The target is an FAD-binding PCMH-type domain-containing protein from Treponema, possibly a single domain of the full protein. Its site combines strands, loops and short helices, where aliphatic side chains lie among polar groups and exposed backbone. The binder is a 92-residue minibinder that meets this surface mainly with its third and fourth helices and its C-terminal tail. All structures and binding effects described here are predictions; none was measured.

Target sequence: MHLYKNSESSVIYYVKSLGQLCAVLRNVAQVQPVGGGTGLVQYQITPVLTLPSHLVVLNGVPELKDISKTEHFLEFGGAVSLQAIVRLGRKNIPVALHEALSHAANPGIRTLATIGGNIAGTRPHASALAPLIALDAKMEVRTGHENFWISVAHYAHARSDTLRHRSHVITRIRLPTDYWDFSYYRRIGSRALFGERADFVFLAQQQKNALSEMRMVFFSDVVMRNREFDNLLLGRAIPLSAGDIAAIVYRSREFFAPESFKSAYIAHCFFHLLEDCLRRLR

Starting binder sequence: DDDDDDDDEKRDEKIIDEALKKLKKNLKKAPKMSSEEIRKIFENLFQKAFNGGVSPESQVELIIKILQFIKKTPKKLRDRIIKALQSYFYDF

The predicted pose of the binder on its target:
Amino acid sequence: MHLYKNSESSVIYYVKSLGQLCAVLRNVAQVQPVGGGTGLVQYQITPVLTLPSHLVVLNGVPELKDISKTEHFLEFGGAVSLQAIVRLGRKNIPVALHEALSHAANPGIRTLATIGGNIAGTRPHASALAPLIALDAKMEVRTGHENFWISVAHYAHARSDTLRHRSHVITRIRLPTDYWDFSYYRRIGSRALFGERADFVFLAQQQKNALSEMRMVFFSDVVMRNREFDNLLLGRAIPLSAGDIAAIVYRSREFFAPESFKSAYIAHCFFHLLEDCLRRLR
Amino acid sequence: DDDDDDDDEKRDEKIIDEALKKLKKNLKKAPKMSSEEIRKIFENLFQKAFNGGVSPESQVELIIKILQFIKKTPKKLRDRIIKALQSYFYDF
């Protein structure tokens, strides 16, 4: 079996097992993992087109294409396509994840794009990131010498910069299958013309007509999440009064300063969506 | 011991080579084409590869070869062509 092809300026490794993948990661100092290749196109900065000197193609590794469900978790291999996840349907995956991925790209590109590539990409907008963070998803990461689990939230923060500079592969994504009484996703987005995008995710559970869990995640160019704010609302009786909603939205500015958003428009959309979600809790 | 895999790889290589040959021919006209016309060339190329049963691994190879070809085009034309390709991949 031919493990690699030499393609002019690049050496391409076509691995067929996790063992072969890990060997490439150990033995090749700077190798770029490639899922469906969509990042290779989107990552290009004109006028200078570049390709990594060493690429490893993940789509031949069966261990990375598995989808499994246990009693408490749903797991995807890192090379599972976005379309394969969407095809599982709204009854089999969390609604917020299904909604986010269903509106990502077009069906043809979703067949190429992988969940691991979406999370790891340096593209401006990773469609899976906000819902996976809200759902407390974790992911398995392999380097040449290490295998460890990290939350998607921690991977998305600046502290993952050290990992970002090392060759690594997201091999599995695991998320809890907990039920959410309220699950909301909205993409705030201009067309390609404007280029600006954001994802808003709001999840809530209730017990005895009171909020028992709340999670809000907003992602544009950075992830915005504040667990102190999320926990502030726990125990409140629902439905919330108009006065309570106004007070909560006003106080949310202490946690999500309007000037920290990319634009006044994006900030107004965020606070409007928060208010709307609070109004809809019943 | 998997002869079907070898046959699929040879079929994929033929499809890729034909797609690249057609791409090169069509892009000779790119200076006189709109950005939408160039985007449509890429859309048709990828749809044809998908309908031909090209494996995901072979699709990555196709993308790499397309980028290598675009790198060799004149700088002014290159910018238009890569942006048209990116627009096909763009999440709307």
């Amino acid at each position: 079996m031919h493990l690699y092809k030499n393609s002019e300026s690049s050496v391409i490794y076509y691995v067929k097992s996790l063992g072969q993948l890990c060997a490439v990661l150990r033995n090749v100092a700077q190798v770029q993992p490639v899922g469906g290749g969509t990042g290779l196109v989107q990552y290009q900065i004109t006028p200078v087109l570049t390709l990594p000197s060493h690429l490893v193609v993940l789509n031949g590794v069966p261990e990375l294409k598995d989808i499994s469900k246990t009693e408490h978790f749903l797991e995807f291999g890192g090379a599972v396509s976005l379309q394969a996840i969407v095809r599982l349907g709204r009854k089999n995956i969390p609604v917020a994840l299904h909604e986010a991925l269903s509106h990502a790209a077009n069906p043809g590109i979703r067949t190429l794009a992988t969940i691991g590539g979406n999370i790891a990409g340096t593209r401006p907008h990773a469609s899976a990131l906000a819902p996976l963070i809200a759902l407390d998803a974790k992911m398995e990461v392999r380097t040449g010498h290490e295998n460890f689990w990290i939350s998607v939230a921690h991977y998305a923060h600046a502290r993952s910069d050290t990992l970002r500079h090392r060759s690594h592969v997201i091999t599995r994504i695991r998320l809890p299958t907990d039920y959410w009484d309220f699950s909301y996703y909205r993409r705030i987005g201009s067309r390609a013309l404007f280029g600006e995008r954001a994802d808003f995710v709001f999840l809530a559970q209730q017990q005895k007509n009171a909020l028992s869990e709340m999670r809000m995640v907003f992602f544009s160019d950075v992830v915005m999440r504040n667990r102190e704010f999320d926990n502030l609302l726990l125990g409140r009786a629902i439905p919330l009064s108009a006065g309570d909603i106004a007070a909560i939205v006003y106080r949310s500015r202490e946690f999500f300063a309007p000037e920290s958003f990319k634009s006044a428009y994006i900030a107004h959309c965020f606070f409007h969506l928060l208010e709307d979600c609070l109004r809809r809790l019943r | 011991d998997d002869d079907d895999d070898d046959d699929d790889e040879k079929r994929d290589e033929k499809i890729i080579d034909e797609a690249l040959k057609k791409l090169k021919k069509n892009l000779k006209k790119a200076p006189k084409m709109s950005s939408e016309e160039i985007r449509k060339i890429f859309e048709n190329l990828f749809q044809k590869a998908f309908n031909g049963g090209v494996s995901p691994e072979s699709q990555v190879e196709l993308i790499i070869k397309i980028l290598q070809f675009i790198k060799k085009t004149p700088k002014k034309l290159r910018d238009r062509i890569i942006k048209a390709l990116q627009s096909y991949f763009y999440d709307f």

Substitutions are always in the binder, and each step is compared with the best design so far.

## Step 1: Q59K+E61S+D79S+F92N

Binder Q59 rests on target L112, E61 pairs with K5, D79 grazes T46, and F92 lies against A105 and N106. After substitution, the modelled interface is plausibly as stable as before, and the starting design stays. S61 loses the salt bridge, while N92 keeps target N106 and adds a backbone hydrogen bond to R191. Gains and losses may cancel.

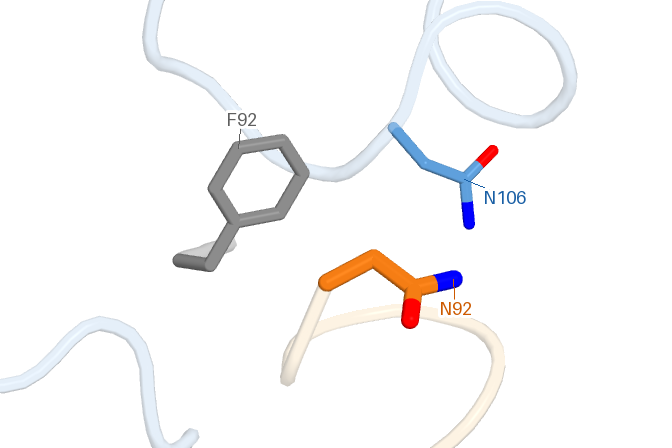
F92N near target N106, with the old binder overlaid on the new pose (old side chain gray, new one orange, target residues blue). Here and below, any dashes link polar atoms that lie close in one sampled model; the text follows the consensus of the predictions, so the two can differ.

## Step 2: E13P+K75F

Binder E13 forms a salt bridge with target K5, and K75 leans on P47. The predicted outcome for binding is essentially no change, so neither substitution is kept. F75 still meets target P47 and P13 has no steady contact, suggesting that this salt bridge is dispensable.

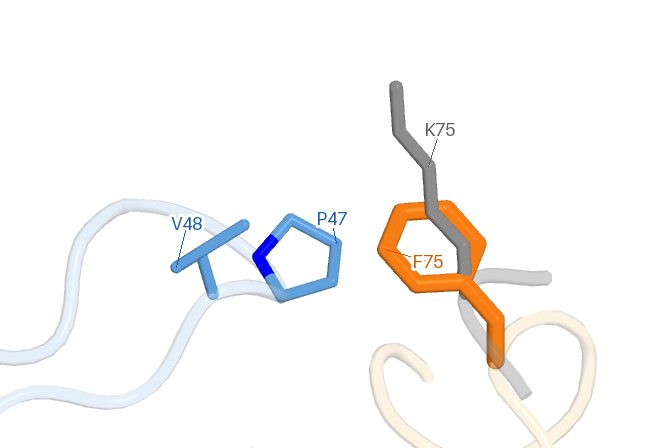
K75F with target P47 and V48.

## Step 3: F89Y+F92W

Binder F89 sits against target T38, V41 and I109, and F92 against A105 and N106. If both are enlarged, the binder is expected to bind worse, and the pair is dropped. Y89 adds target Q42, but W92 only skims R191. The indole may fit poorly, or the new hydroxyl may be costly to bury.

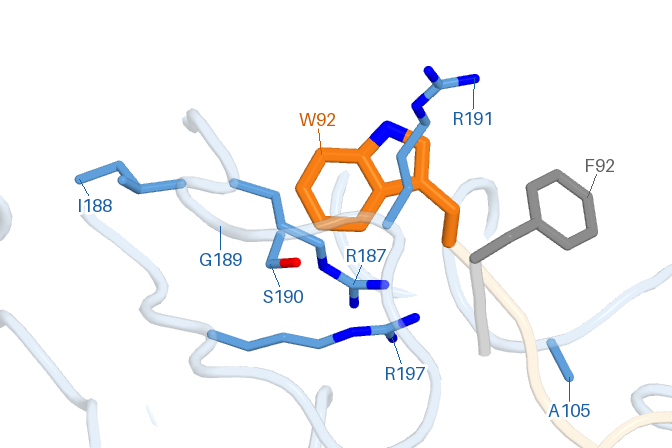
F92W with target A105, R187, R191 and R197.

## Step 4: E61K+K71Y

Binder E61 pairs with target K5, and K71 brushes L49. This variant is predicted to bind about as tightly as the best design so far and is not retained. Y71 spreads over target P47, V48 and L49, perhaps offsetting the salt bridges lost at binder positions 57 and 61.

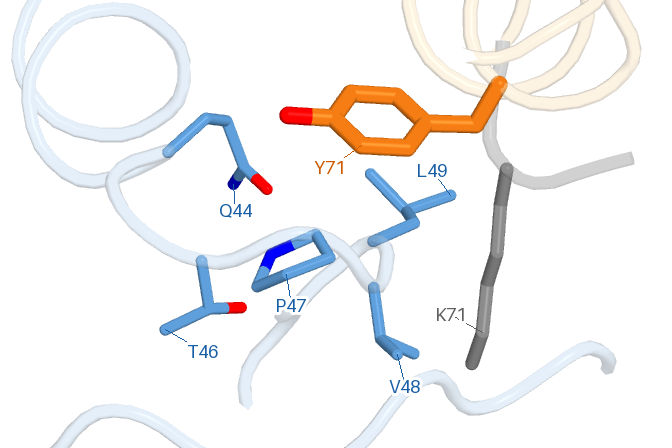
K71Y with target P47, V48 and L49.

## Step 5: F50W+Y90E

Binder F50 lies just within reach of target T111, and Y90 of Q42, A105 and R191. With these substitutions, modelled binding holds steady, and the starting design remains. Both new side chains are similarly peripheral, and E90 forms no salt bridge with target R191, which probably explains the lack of effect.

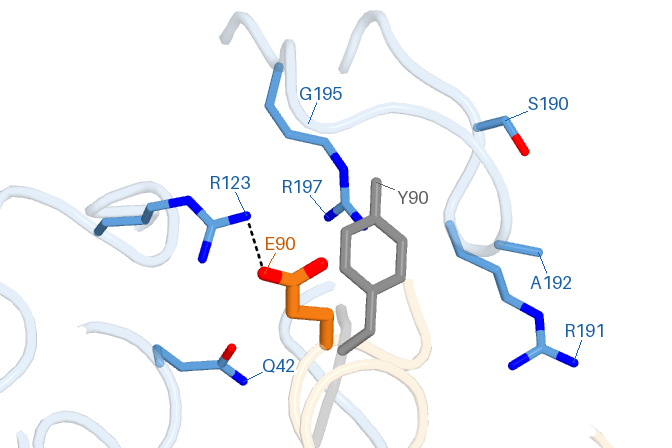
Y90E with target Q42, R123, R191 and R197.

## Step 6: P56R+V60Y+L85Y+Y90W

Binder P56 touches target N59, V60 nestles against V34, G36 and V57, L85 meets V41, and Y90 is loosely placed near Q42. The predicted interface after substitution is far less stable, and the set is discarded. The binder has no reliable placement, so contacts cannot identify a cause. Crowding is plausible because all four side chains grow.

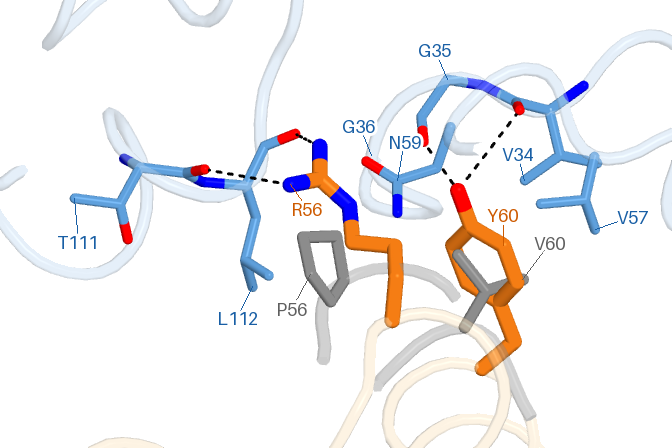
V60Y and P56R with target V34, G36, V57 and N59.

## Step 7: E61L+Y90F

Binder E61 pairs with target K5, while Y90 only skirts Q42, A105 and R191. The predicted outcome for binding is an improvement, and both substitutions are carried forward. L61 makes only light contacts, but F90 settles against target T38, Q42 and L193. Losing the hydroxyl may let the ring bury itself, although neither substitution is tested alone.

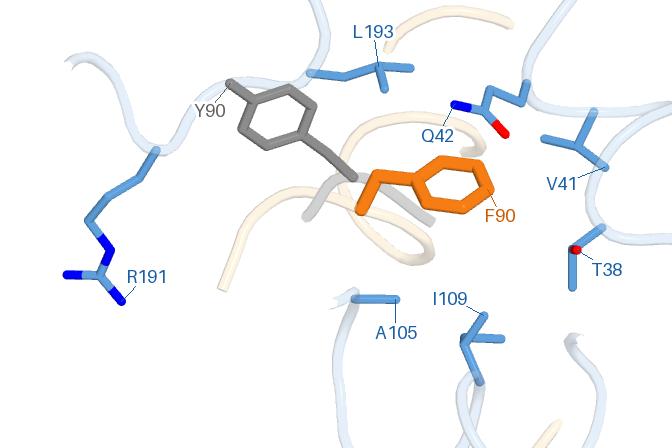
Y90F with target T38, Q42 and L193.

## Step 8: E13D+F89M

Binder E13 pairs with target K5, and F89 contacts T38, V41 and I109. If these substitutions are made, the binder is expected to bind better, and both are adopted. D13 preserves the salt bridge. M89 keeps target V41 and I109 and gains a backbone-to-backbone hydrogen bond with N106, while binder Y88 regains contact with I109. Flexible methionine may allow a closer approach than the rigid ring.

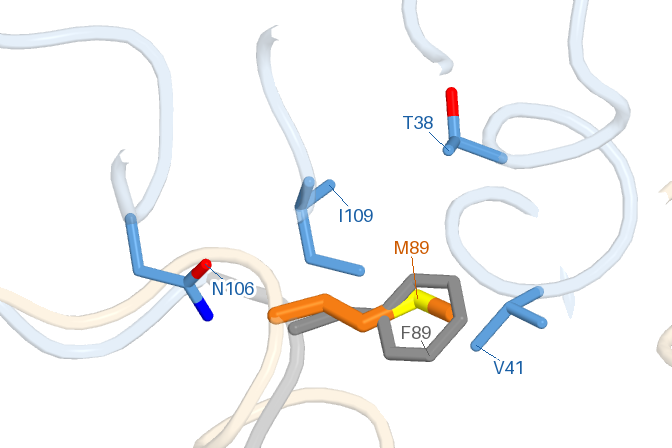
F89M with target T38, V41, N106 and I109.

## Step 9: Q68I+F92I

Binder Q68 hydrogen-bonds to target S7 and touches E8 and L51, while F92 now lies on H103 and A105. The variant is predicted to bind less tightly than the best design so far and is set aside. I68 cannot make the side-chain hydrogen bonds, I92 retains only target H103, and both salt bridges to target K5 disappear. These losses may add up.

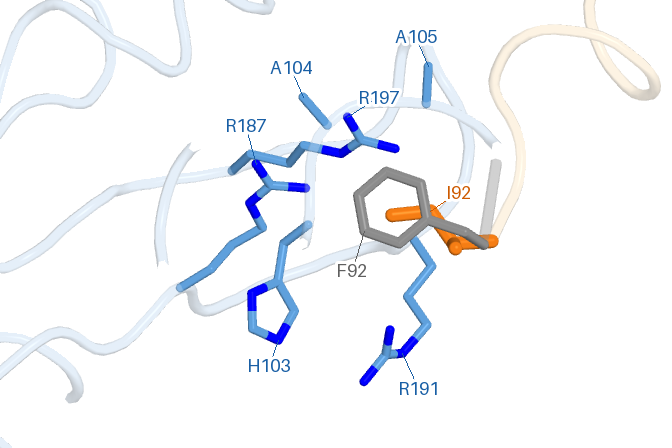
F92I with target H103, A105 and R187.

## Step 10: Q68K+Y88H+M89V+F92H

Binder Q68 hydrogen-bonds to target S7, Y88 and M89 engage N106 and I109, and F92 covers H103 and A105. With all four replaced, modelled binding drops sharply, and none is kept. H88 makes only glancing contact, V89 retains just target V41, and both backbone hydrogen bonds to N106 vanish. The smaller side chains probably leave this patch underfilled.

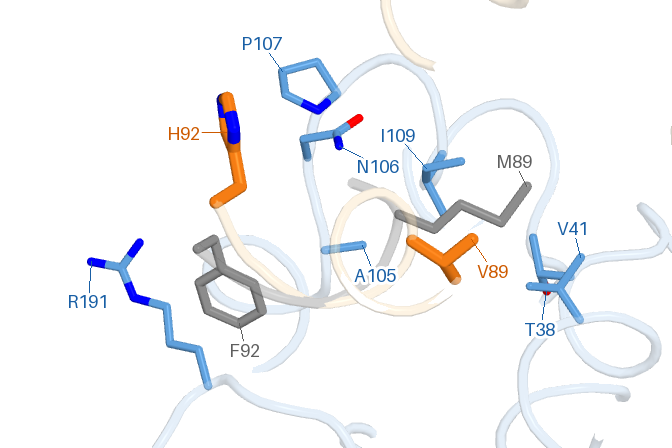
F92H and M89V with target V41, A105, N106 and I109.

## Step 11: R78F+Q86F

Binder R78 hydrogen-bonds to the backbone of target P47, and Q86 to that of V41 and Q44; both also make packing contacts. The modelled interface is much less stable after substitution, and the pair is rejected. F86 lies against target V41, Q42 and I45, while F78 hardly engages. Neither ring can replace the hydrogen bonds, likely leaving target backbone groups unsatisfied.

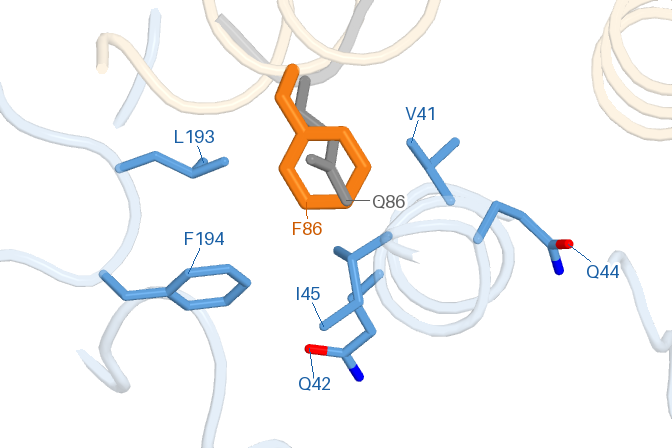
Q86F with target V41, Q42, Q44 and I45.

## Step 12: L85I+Y88F

Binder L85 touches target V41, and Y88 rests on N106 and I109 while its backbone hydrogen-bonds to N106. The predicted outcome for binding is a large decline, so the design is unchanged. I85 keeps its contact, and F88 keeps the hydrogen bond but loses the packing. That loss may matter, though the contacts do not fully explain so large an effect.

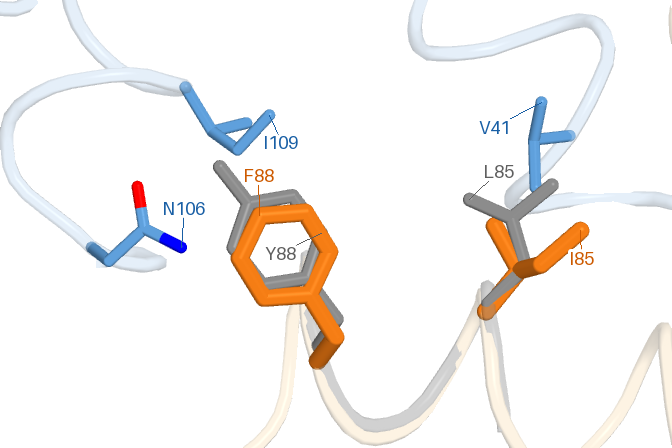
Y88F and L85I with target V41, N106 and I109.

## Step 13: V60I+Y88I

Binder V60 fits against target V34, G36 and V57, and Y88 engages N106 and I109. If both become isoleucine, the binder is expected to bind far worse, and neither is retained. I60 keeps the same partners, whereas I88 loses the hydrogen bond and most contact. Position 88 is the likelier cause, but extra bulk at 60 cannot be excluded.

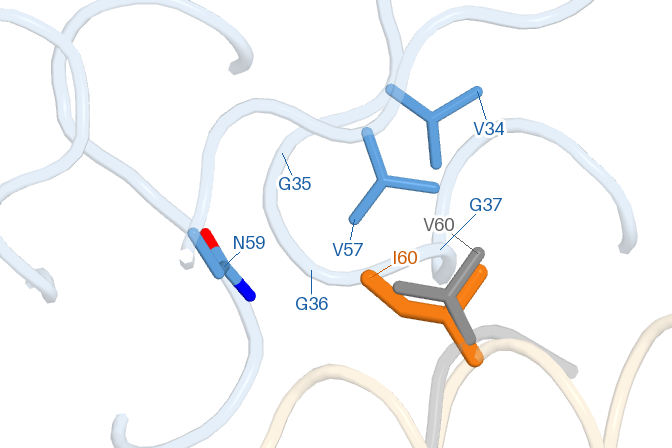
V60I with target V34, G36 and V57.

## Step 14: K71S+D91M

Binder K71 touches target L49, while D91 contacts R191 and A192 and hydrogen-bonds to the backbone of L193. This variant is predicted to bind less tightly than the best design so far and is dropped. S71 still reaches target L49, but M91 has no lasting contact, suggesting that aspartate helps anchor the tail.

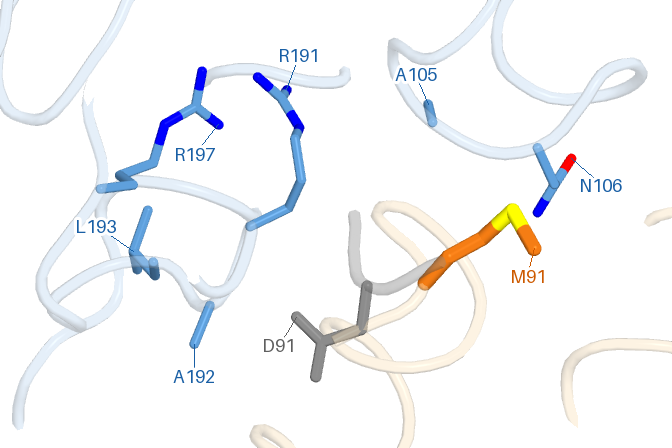
D91M with target R191, A192 and L193.

## Step 15: E57I+I64L

Binder E57 touches target Y14 and pairs with K16, and I64 rests on I12, L40 and L55. With these substitutions, modelled binding holds steady, and they are not adopted. I57 trades the salt bridge for contact with target V57, and L64 shifts to S10, I12 and L51. The exchanges appear roughly equivalent.

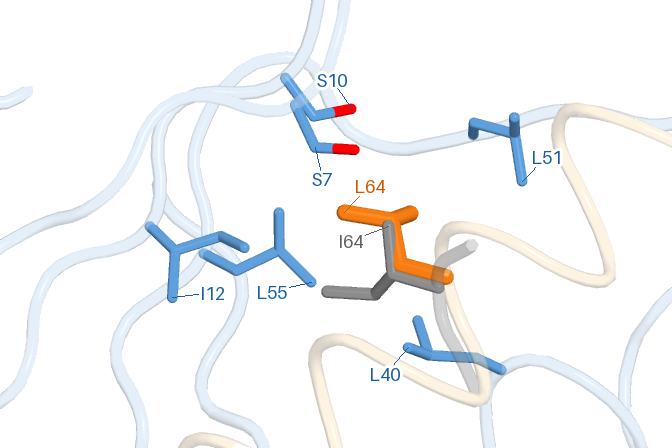
I64L with target S10, I12, L40, L51 and L55.

## Step 16: Q59M+V60T+R78Q+K83R

Binder Q59 touches target L112, V60 meets V34, G36 and V57, R78 hydrogen-bonds to the P47 backbone, and K83 grazes T46. The modelled interface after substitution is plausibly more stable, and all four are kept. M59 stays on target L112. T60 hydrogen-bonds to target N59 and the G36 backbone, Q78 to the L49 backbone, and R83 to the backbone of Q44, I45 and T46. Together these bonds probably outweigh the lost salt bridges to target K5.

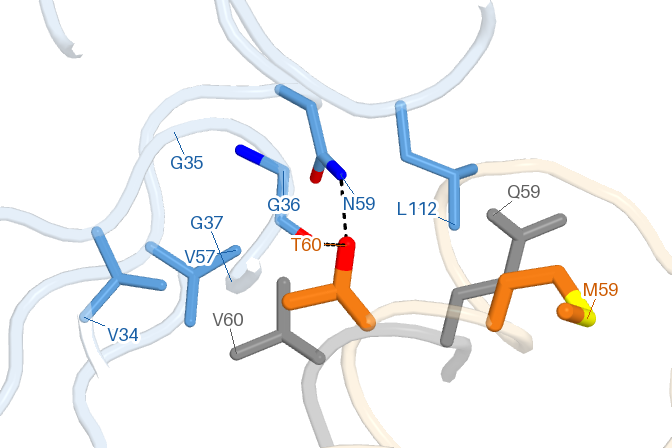
V60T and Q59M with target G36, N59 and L112.

## The final design and the target's preferences

The best design overall carries E13D+Q59M+V60T+E61L+R78Q+K83R+F89M+Y90F. It is predicted to bind far better than the starting design, with a confidently modelled interface.

Final binder sequence: DDDDDDDDEKRDDKIIDEALKKLKKNLKKAPKMSSEEIRKIFENLFQKAFNGGVSPESMTLLIIKILQFIKKTPKKLQDRIIRALQSYMFDF

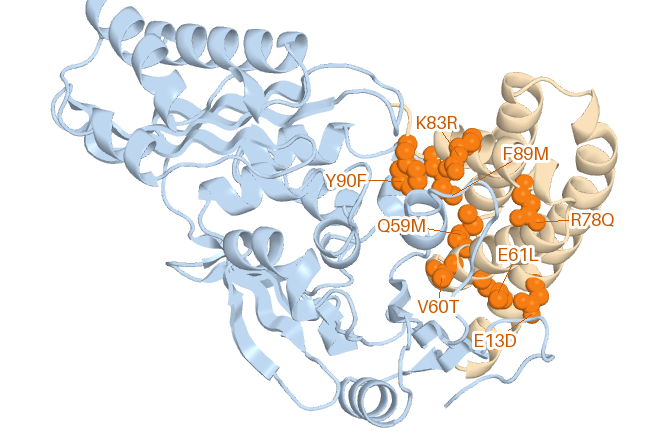
The final complex, with the target pale blue, the binder pale orange, and side chains that differ from the start as orange spheres.

Because substitutions come in groups, preferences at single positions are inferences. The predictions favor hydrogen-bond donors along the exposed target backbone from V41 to L49, supplied by binder Q78, R83 and Q86. They also favor a small polar side chain, binder T60, beside target G36 and N59. Around these, binder I64, L67 and L85 provide aliphatic packing on target I12, L40 and V41.

At the binder's C-terminal end, the predictions favor Y88 and flexible M89 against target N106 and I109, the nonpolar ring of F90 against T38, Q42 and L193, D91 at the L193 backbone, and F92 near A105.

The changes to avoid are aromatic rings in place of the donors at binder positions 78 and 86, added bulk at 60, and loss of Y88 or D91, each of which appears only in variants predicted to bind worse. Salt bridges to target K5 and K16 appear dispensable.